Side-chain changes in a nanobody against an isoprenylcysteine carboxylmethyltransferase family protein

The target, from Gammaproteobacteria, had this sequence: MDTGTGPVYLAMFAVWCYWLGVAVMGLRARLQGTRNAGLLPGQVLEKLMWIAWVPVIAGWILFPWFTLSLDDVPWQLPPVVLEGIFWPGLRWLAAAAAWLCFAATIFCWRWMGTNWRVAVTPDAPGELITGGPFSRVRHPIYALSITMIWCTSVAAPSWPLLVAALMHTILMNLKARNEEQWMLQAHGQAYSDYQRGTNRFLPFRAIR

The starting nanobody was: EVQLVESGGGLVQAGGSLRLSCVASGITISFNALAWYRQPPGNERDWVATILLFLTDYADSVKGRFTVSRDNAKNTLYLQMNSLEPEDTATYYCWDNDNVIWGQGTLVTVSS

Backbone model:
Amino acid sequence: MDTGTGPVYLAMFAVWCYWLGVAVMGLRARLQGTRNAGLLPGQVLEKLMWIAWVPVIAGWILFPWFTLSLDDVPWQLPPVVLEGIFWPGLRWLAAAAAWLCFAATIFCWRWMGTNWRVAVTPDAPGELITGGPFSRVRHPIYALSITMIWCTSVAAPSWPLLVAALMHTILMNLKARNEEQWMLQAHGQAYSDYQRGTNRFLPFRAIR
Amino acid sequence: EVQLVESGGGLVQAGGSLRLSCVASGITISFNALAWYRQPPGNERDWVATILLFLTDYADSVKGRFTVSRDNAKNTLYLQMNSLEPEDTATYYCWDNDNVIWGQGTLVTVSS
């Protein structure tokens, strides 16, 4: 194994663990009998976003593997770009950052699960979850996933993965906007006040 | 100055139609997540319709009767309300989710 493949292996394993974690969380929610209307798309817009998103996820999972397994693929970046912009040190840093994003995502999952069950009743909106990572951004998990796919794209650079990162960024923005509209419907003024005090993805102060 | 200004409300007989307008100033609304809400007298604000990009969604109580649309050239959000019922009487507000701002509201009264 040469030094050029090290960052790819590290990033690929992070992505595979991440999506396995997503699958485990989804399965647990379903087995607990949770009404998952908010987890499964019930509106046309969410269905369309899922259809577009599935190929993005598949590419994110598979193209690091294709980079390792296939020789002389037509979608490789020019060597000048690979050696100049995507030098080995940056690629290793990006792979490490992908693991940090995964670890932070696990923290957010644990925060939501514990507080979500206590704060929310099944048939009506309970307390809005705004503590911990949610006190800084409204969508910390989406923000981390955007960061993670870009880190993966730096660690394992290829045209398809860069396109996937762009598409994922667009889709997460749409999903966040749609989710915010649902949350406003459910929580009213409390949610709009929360929106005024936080940003969607970045931990900078919201200006009012 | 950033604001949303609703207009087009008024008194209408049951079965009639009205078209509400929400003109944005100081911002563009072309890519924003926008919605209409209404507040019936003595009640809380209820969701009516949402538009995100070119896709729309409606509350069950207004589906098939109301149509939300956006005119990017005029920087205006519309709500076409047909087959109005007395239960549609409310103050209607437009909402811009991306700028986190409400309009001032326009009153719609539907008489029986």
């Amino acid at each position: 194994m040469d030094t050029g493949t090290g960052p790819v292996y590290l990033a690929m394993f992070a992505v595979w663990c991440y999506w396995l974690g997503v699958a485990v969380m989804g399965l647990r929610a379903r087995l607990q009998g949770t009404r998952n209307a908010g987890l499964l798309p019930g509106q046309v817009l969410e269905k369309l976003m899922w259809i577009a998103w599935v190929p993005v996820i598949a590419g994110w999972i598979l193209f690091p593997w294709f980079t390792l397994s296939l020789d002389d693929v037509p979608w490789q970046l020019p060597p000048v770009v690979l050696e100049g912009i995507f030098w080995p040190g940056l690629r290793w840093l990006a792979a490490a950052a992908a693991w940090l994003c995964f670890a932070a995502t696990i923290f957010c999952w644990r925060w939501m699960g514990t507080n979500w069950r206590v704060a929310v009743t099944p048939d009506a909106p309970g307390e809005l979850i705004t503590g911990g990572p949610f006190s800084r951004v409204r969508h910390p998990i989406y923000a981390l996933s955007i960061t993670m796919i870009w880190c993966t794209s730096v660690a394992a650079p290829s045209w398809p993965l860069l396109v996937a990162a762009l598409m994922h960024t667009i889709l997460m923005n749409l999903k966040a906007r749609n989710e915010e509209q649902w949350m406003l419907q459910a929580h009213g003024q409390a949610y709009s006040d929360y929106q005024r005090g936080t940003n969607r993805f970045l931990p900078f102060r919201a200006i009012r | 100055e950033v604001q949303l200004v609703e207009s087009g409300g008024g008194l209408v007989q049951a079965g009639g139609s009205l078209r509400l307008s929400c003109v944005a100033s100081g911002i563009t609304i072309s890519f924003n997540a926008l919605a209409w809400y209404r507040q019936p007298p003595g009640n809380e604000r209820d969701w009516v319709a949402t538009i995100l990009l070119f896709l729309t969604d409606y509350a069950d109580s207004v589906k098939g009767r109301f149509t939300v649309s956006r005119d990017n050239a005029k920087n205006t959000l519309y709500l076409q309300m047909n087959s109005l019922e007395p239960e549609d009487t409310a103050t209607y507000y437009c909402w811009d989710n991306d700028n986190v701002i409400w309009g001032q509201g326009t009153l719609v009264t539907v008489s029986s």

The site was mostly helical, with a hydrophobic patch around target L45, L48 and L174, a largely polar stretch from R177 to Q185, and a flank including Q195, R196 and loop residue R200. The binder's CDR2 leucines, L52, L53 and L55, covered the patch. In its CDR3, N97 hydrogen-bonded to target E180 and Q195, D98 formed salt bridges with target R177 and R200, and W95 lay against target L184.

All structures and binding outcomes here came from computation, not from measurement. Numbering runs sequentially along each chain, without an antibody scheme. Every change was made in the binder, and each candidate was built on and compared with the incumbent, the best design up to that point.

The first candidate carried L52->Y in CDR2, and predicted affinity fell sharply. Leucine had rested against target L45, L174 and R177, whereas the tyrosine variant could not be placed reliably on the target. The longer, rigid ring may not have fitted among these neighbours as they stood.

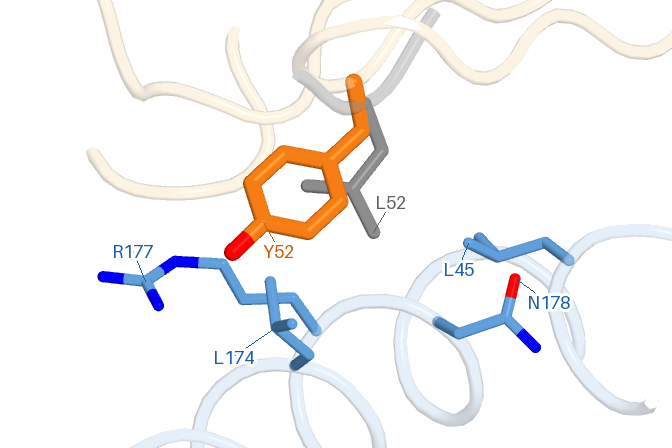
L52->Y overlaid on the earlier pose near L45, L174, R177 and N178, with the old side chain gray, the new one orange and target residues blue. Dashes in these pictures mark polar contacts in a single prediction; the text counts only contacts that most of the models share.

Combining A33->N in CDR1, L52->I in CDR2 and N97->L in CDR3 was predicted to destabilize the complex severely. No dependable binding mode emerged. Alanine 33 had touched target R177, isoleucine moved the branch point at 52 toward the backbone, and leucine could not reproduce the hydrogen bonds of N97. Any of these could have contributed.

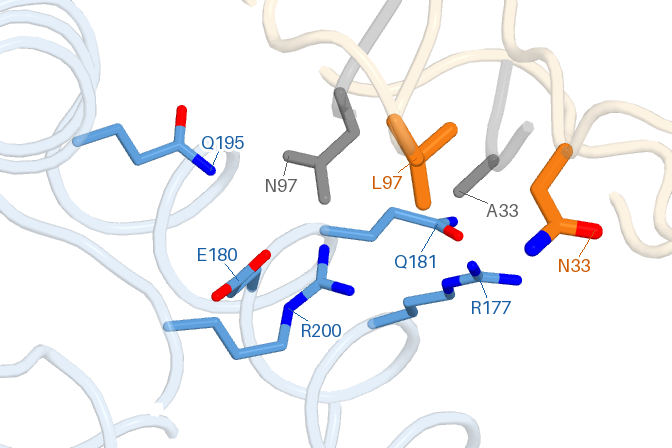
N97->L and A33->N beside target R177, E180, Q181, Q195 and R200.

With T50->Q in CDR2, predicted affinity rose. Threonine had simply leaned on target Q181. Glutamine kept that contact and added a hydrogen bond to target N178, although binder L52 slipped away from target L45. A longer side chain ending in an amide plausibly suited this polar stretch, since it could reach further and both donate and accept hydrogen bonds. This candidate became the incumbent.

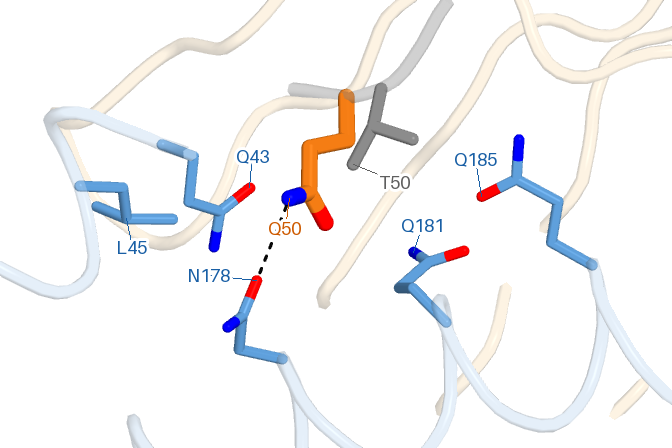
T50->Q with target Q43, L45, N178, Q181 and Q185.

A33->T, made next in CDR1, brought a steep fall in predicted affinity. The alanine methyl group had sat against target R177, and with threonine the model found no trustworthy arrangement. A branched side chain bearing a hydroxyl may have been awkward in so close a contact.

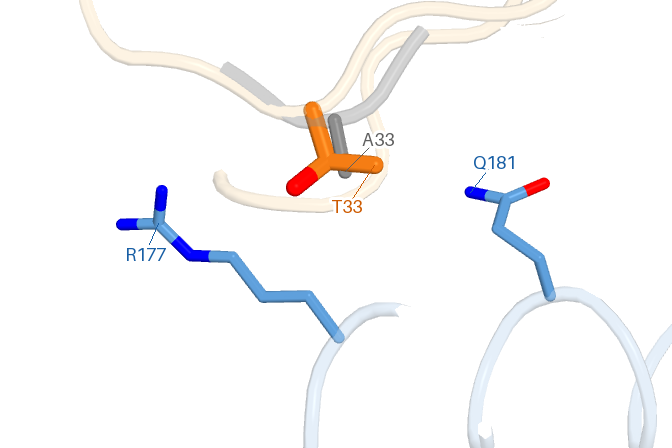
A33->T next to target R177 and Q181.

Another candidate joined the reversal Q50->T to L52->I and N97->L, and was predicted to be far less stable in complex than the incumbent. Its placement was uncertain. It gave up the glutamine that bonded to target N178 and the asparagine that bonded to target E180 and Q195, while reshaping the contact with target L174. Since binder A33 was intact, the other changes in the earlier triple were evidently damaging even without A33->N.

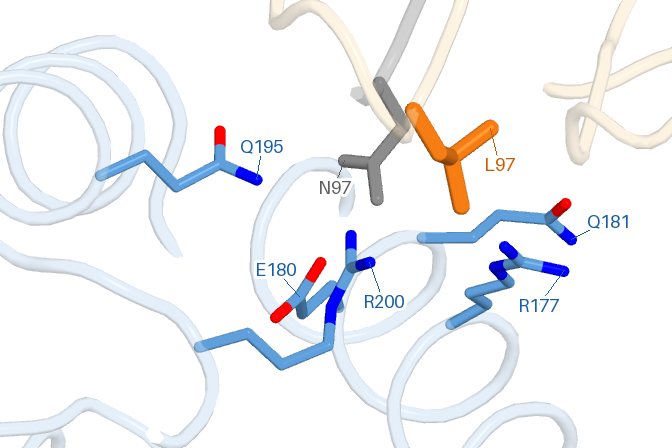
N97->L among target R177, E180, Q181, Q195 and R200.

D98->S in CDR3 was predicted to destabilize the complex strongly. Aspartate had paired with target R177 and R200, and the serine variant had no well-defined pose. Serine can form hydrogen bonds but is shorter and uncharged, so the result suggested that these arginines needed a negative partner.

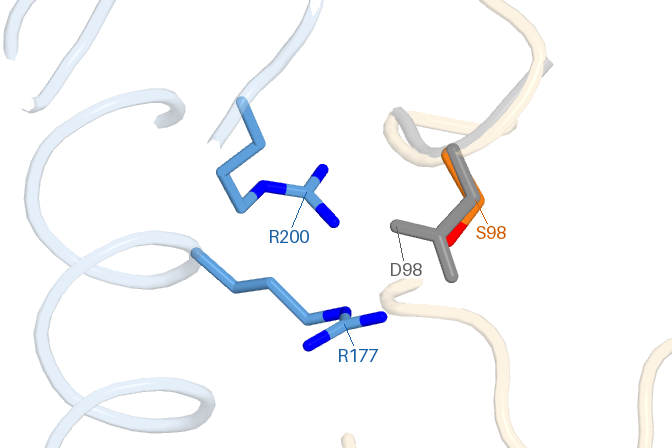
D98->S overlaid on the earlier pose beside target R177 and R200.

Predicted affinity dropped heavily with L52->F. The incumbent's leucine had contacted target L174 and R177, but the phenylalanine variant did not dock convincingly. Because this ring lacks a hydroxyl, the trouble it shared with tyrosine probably lay in bulk or shape within this CDR2 setting.

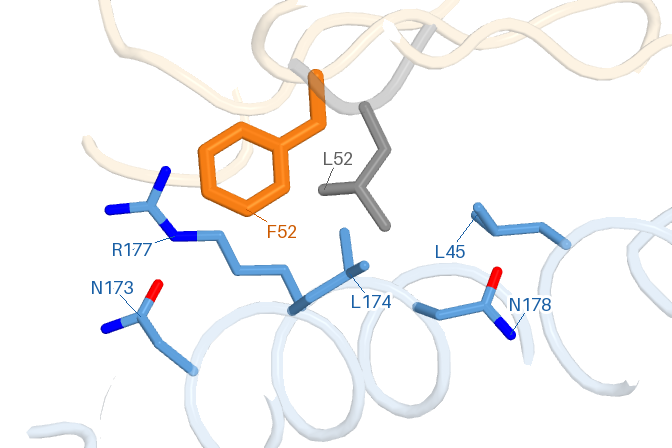
L52->F with target L45, N173, L174, R177 and N178.

L55->W in CDR2, together with N97->L and D98->T in CDR3, produced a large fall in predicted affinity. No reliable complex was modelled. The CDR3 changes removed the groups that bonded to target E180, Q195, R177 and R200, which could have been enough by itself. Little could therefore be learned about tryptophan at 55, where leucine had touched target L45.

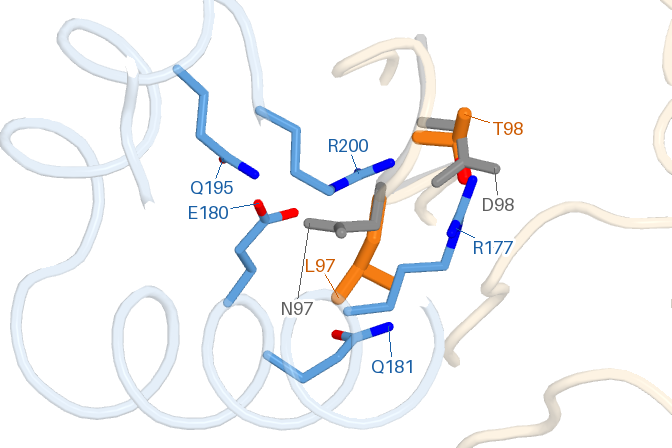
N97->L and D98->T overlaid on the earlier pose near target R177, E180, Q181, Q195 and R200.

The CDR3 change W95->R was predicted to weaken the complex greatly. Tryptophan had laid its broad ring against target L184, and with arginine the binder's position was unresolved. A flexible, charged side chain was probably a poor cover for that leucine, and it added positive charge to a site already rich in arginines.

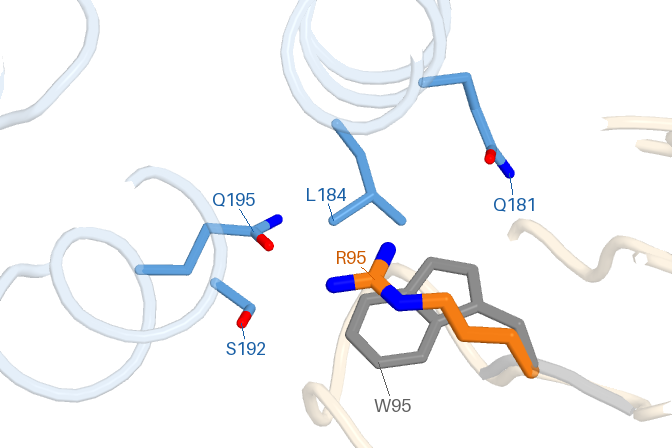
W95->R overlaid on the earlier pose with target Q181, L184, S192 and Q195.

After L52->S, predicted affinity fell, though less drastically than with the rings. Serine only grazed target R177 and no longer reached target L174. The interface adjusted: the backbone of binder F31 bonded to target R177, binder W95 touched target S192, and binder Q50 left target N178 and Q181 for a hydrogen bond to Q185. These gains apparently did not make up for the lost contacts.

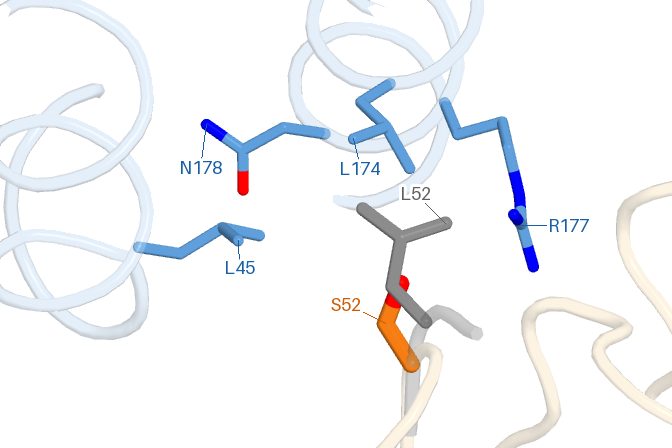
L52->S near target L45, L174, R177 and N178.

L55->F in CDR2 was predicted to stabilize the complex. In the incumbent, leucine had reached only target L45, while phenylalanine spread across V44, L45 and L48, a hydrophobic surface that seemed well suited to a flat ring. Elsewhere, binder A33 shifted from target R177 to Q181, the backbone of binder L34 bonded to target Q181, and framework Y37 bonded to the backbone of target Q185. Binder Q50 lost its bond to target N178, so that bond was evidently dispensable. The new incumbent carried Q50 and F55.

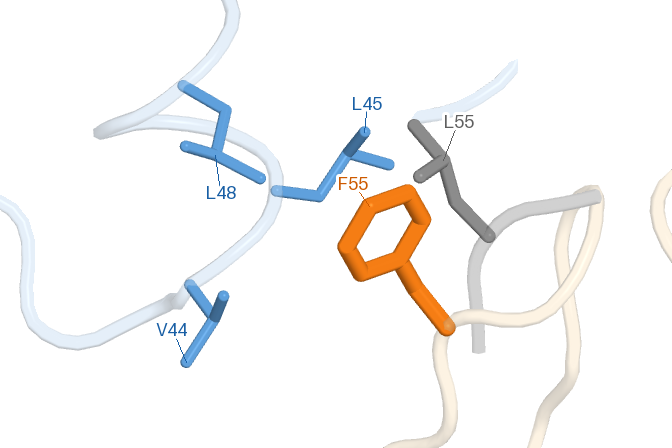
L55->F against target V44, L45 and L48.

A33->P and L34->F in CDR1, with I51->Y in CDR2, left predicted affinity about level. Proline touched target R177 as well as Q181. Phenylalanine 34 preserved the hydrogen bond to target Q181, which came from the backbone and needed no particular side chain. Position 51, previously at the margin of Q181, gained a backbone bond to it, while binder N97 stopped resting against it. The added contacts brought no clear benefit, and the incumbent stayed.

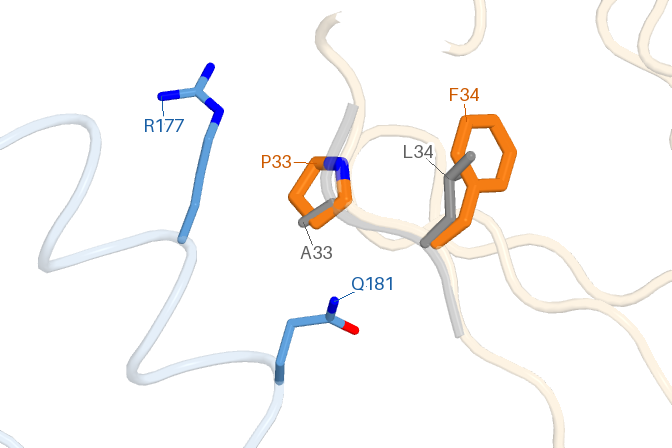
A33->P and L34->F beside target R177 and Q181.

The set L34->G, F55->V and N97->R was predicted to destabilize the complex markedly, and it yielded no credible pose. Glycine could have loosened the backbone that bonded to target Q181, and valine offered much less surface to target V44, L45 and L48. Arginine might have paired with target E180, but it was far longer than asparagine and lay near target arginines. Their separate effects could not be distinguished.

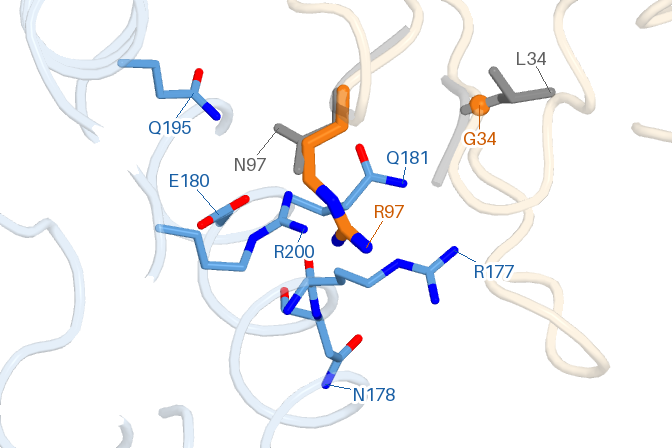
N97->R and L34->G overlaid on the earlier pose with target R177, N178, E180, Q181, Q195 and R200.

With Q50->T, F55->L and N97->L, predicted affinity again fell a long way. Glutamine 50 had by then been lying against target Q181 and W182, and F55 across the hydrophobic patch. Reversing both made this the starting sequence with only N97->L. The start had a defined pose and this candidate did not, which pointed to the N97 amide and its bonds to target E180 and Q195 as important.

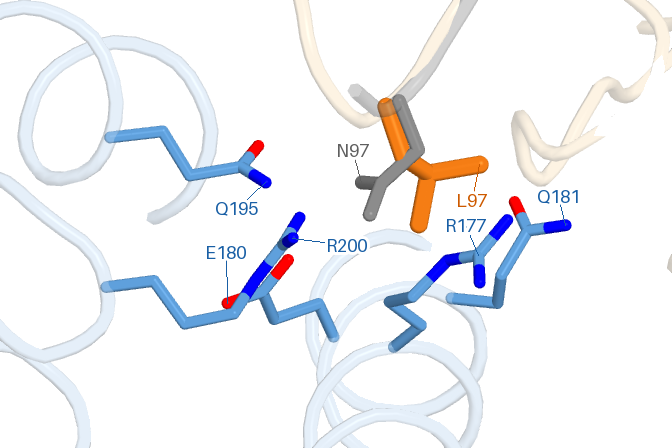
N97->L overlaid on the earlier pose near target R177, E180, Q181, Q195 and R200.

L52->Y was then tried with Q50 and F55 in place, and was predicted to destabilize the complex severely. Leucine had been contacting target L45, R177 and N178, and the tyrosine variant once more lacked a reliable placement. The changes already adopted were apparently not enough to accommodate the ring.

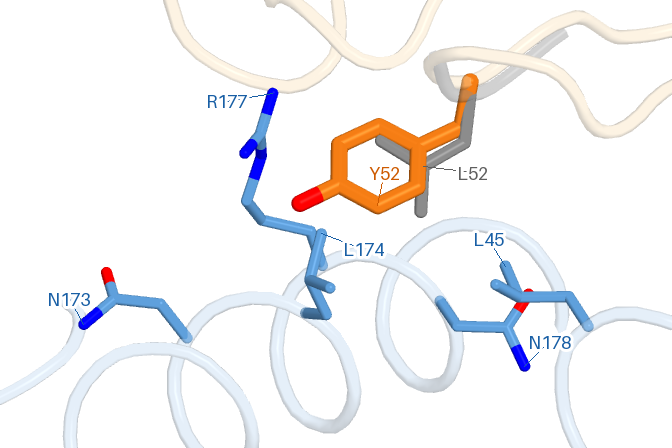
L52->Y overlaid on the earlier pose with target L45, N173, L174, R177 and N178.

When A33->P, I51->Y and L52->Y were made together, predicted affinity rose. Tyrosine 52 kept the leucine's contacts with target L45, R177 and N178, and also lay against L174 and hydrogen-bonded to its backbone. Proline 33 touched target R177 and Q181, while Y51 scarcely met the target. Binder L53 and W95 gained contact with target L45 and S192 respectively, and binder D57 and N97 lost close packing with target Q43 and Q181.

Tyrosine 52 alone had been harmful, and P33 with Y51 had been neutral alongside F34, so the gain seemed to belong to the combination. Proline, the neighbouring tyrosine or both may have set the loops so that the ring fitted, though the contacts did not reveal how. This candidate replaced the incumbent.

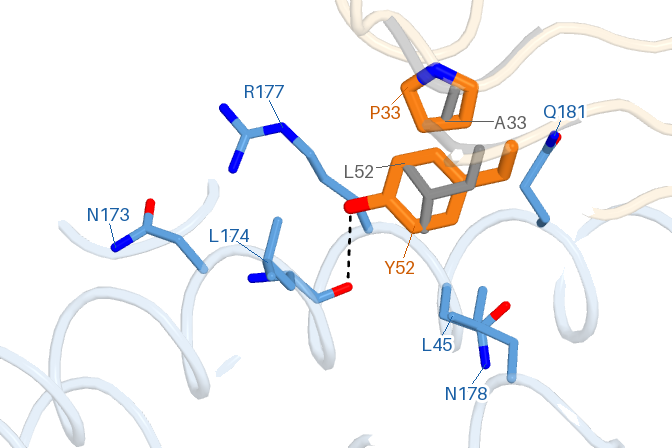
L52->Y and A33->P with target L45, N173, L174, R177, N178 and Q181.

That design was the best overall, carrying A33->P, T50->Q, I51->Y, L52->Y and L55->F. Its interface was modelled with confidence, and its predicted affinity was far above that of the start. Its sequence was: EVQLVESGGGLVQAGGSLRLSCVASGITISFNPLAWYRQPPGNERDWVAQYYLFFTDYADSVKGRFTVSRDNAKNTLYLQMNSLEPEDTATYYCWDNDNVIWGQGTLVTVSS

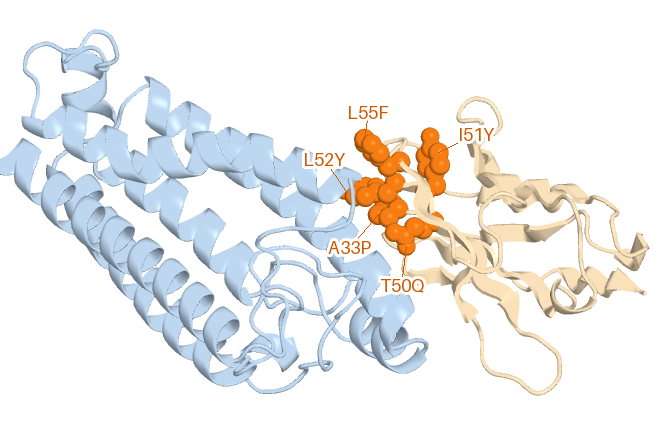
The whole final complex, with the target pale blue, the binder pale orange and side chains that differ from the start as orange spheres.

For this target, the predictions favored a binder with hydrophobic cover in CDR2 and precise polar partners in CDR3. They favored phenylalanine at binder position 55 over target V44, L45 and L48, and glutamine at 50 along the helix bearing target Q181 and W182. In CDR3 they favored tryptophan at 95 on target L184, asparagine at 97 for target E180 and Q195, and aspartate at 98 for target R177 and R200. Framework Y37, W47 and W102 also lay against the target around L184 and Q185, though they were never varied. Position 52 was best served by leucine, or by tyrosine when accompanied by P33 and Y51. The predictions argued against an aromatic ring introduced alone at 52, serine at 52 or 98, threonine at 33, arginine at 95 and leucine at 97.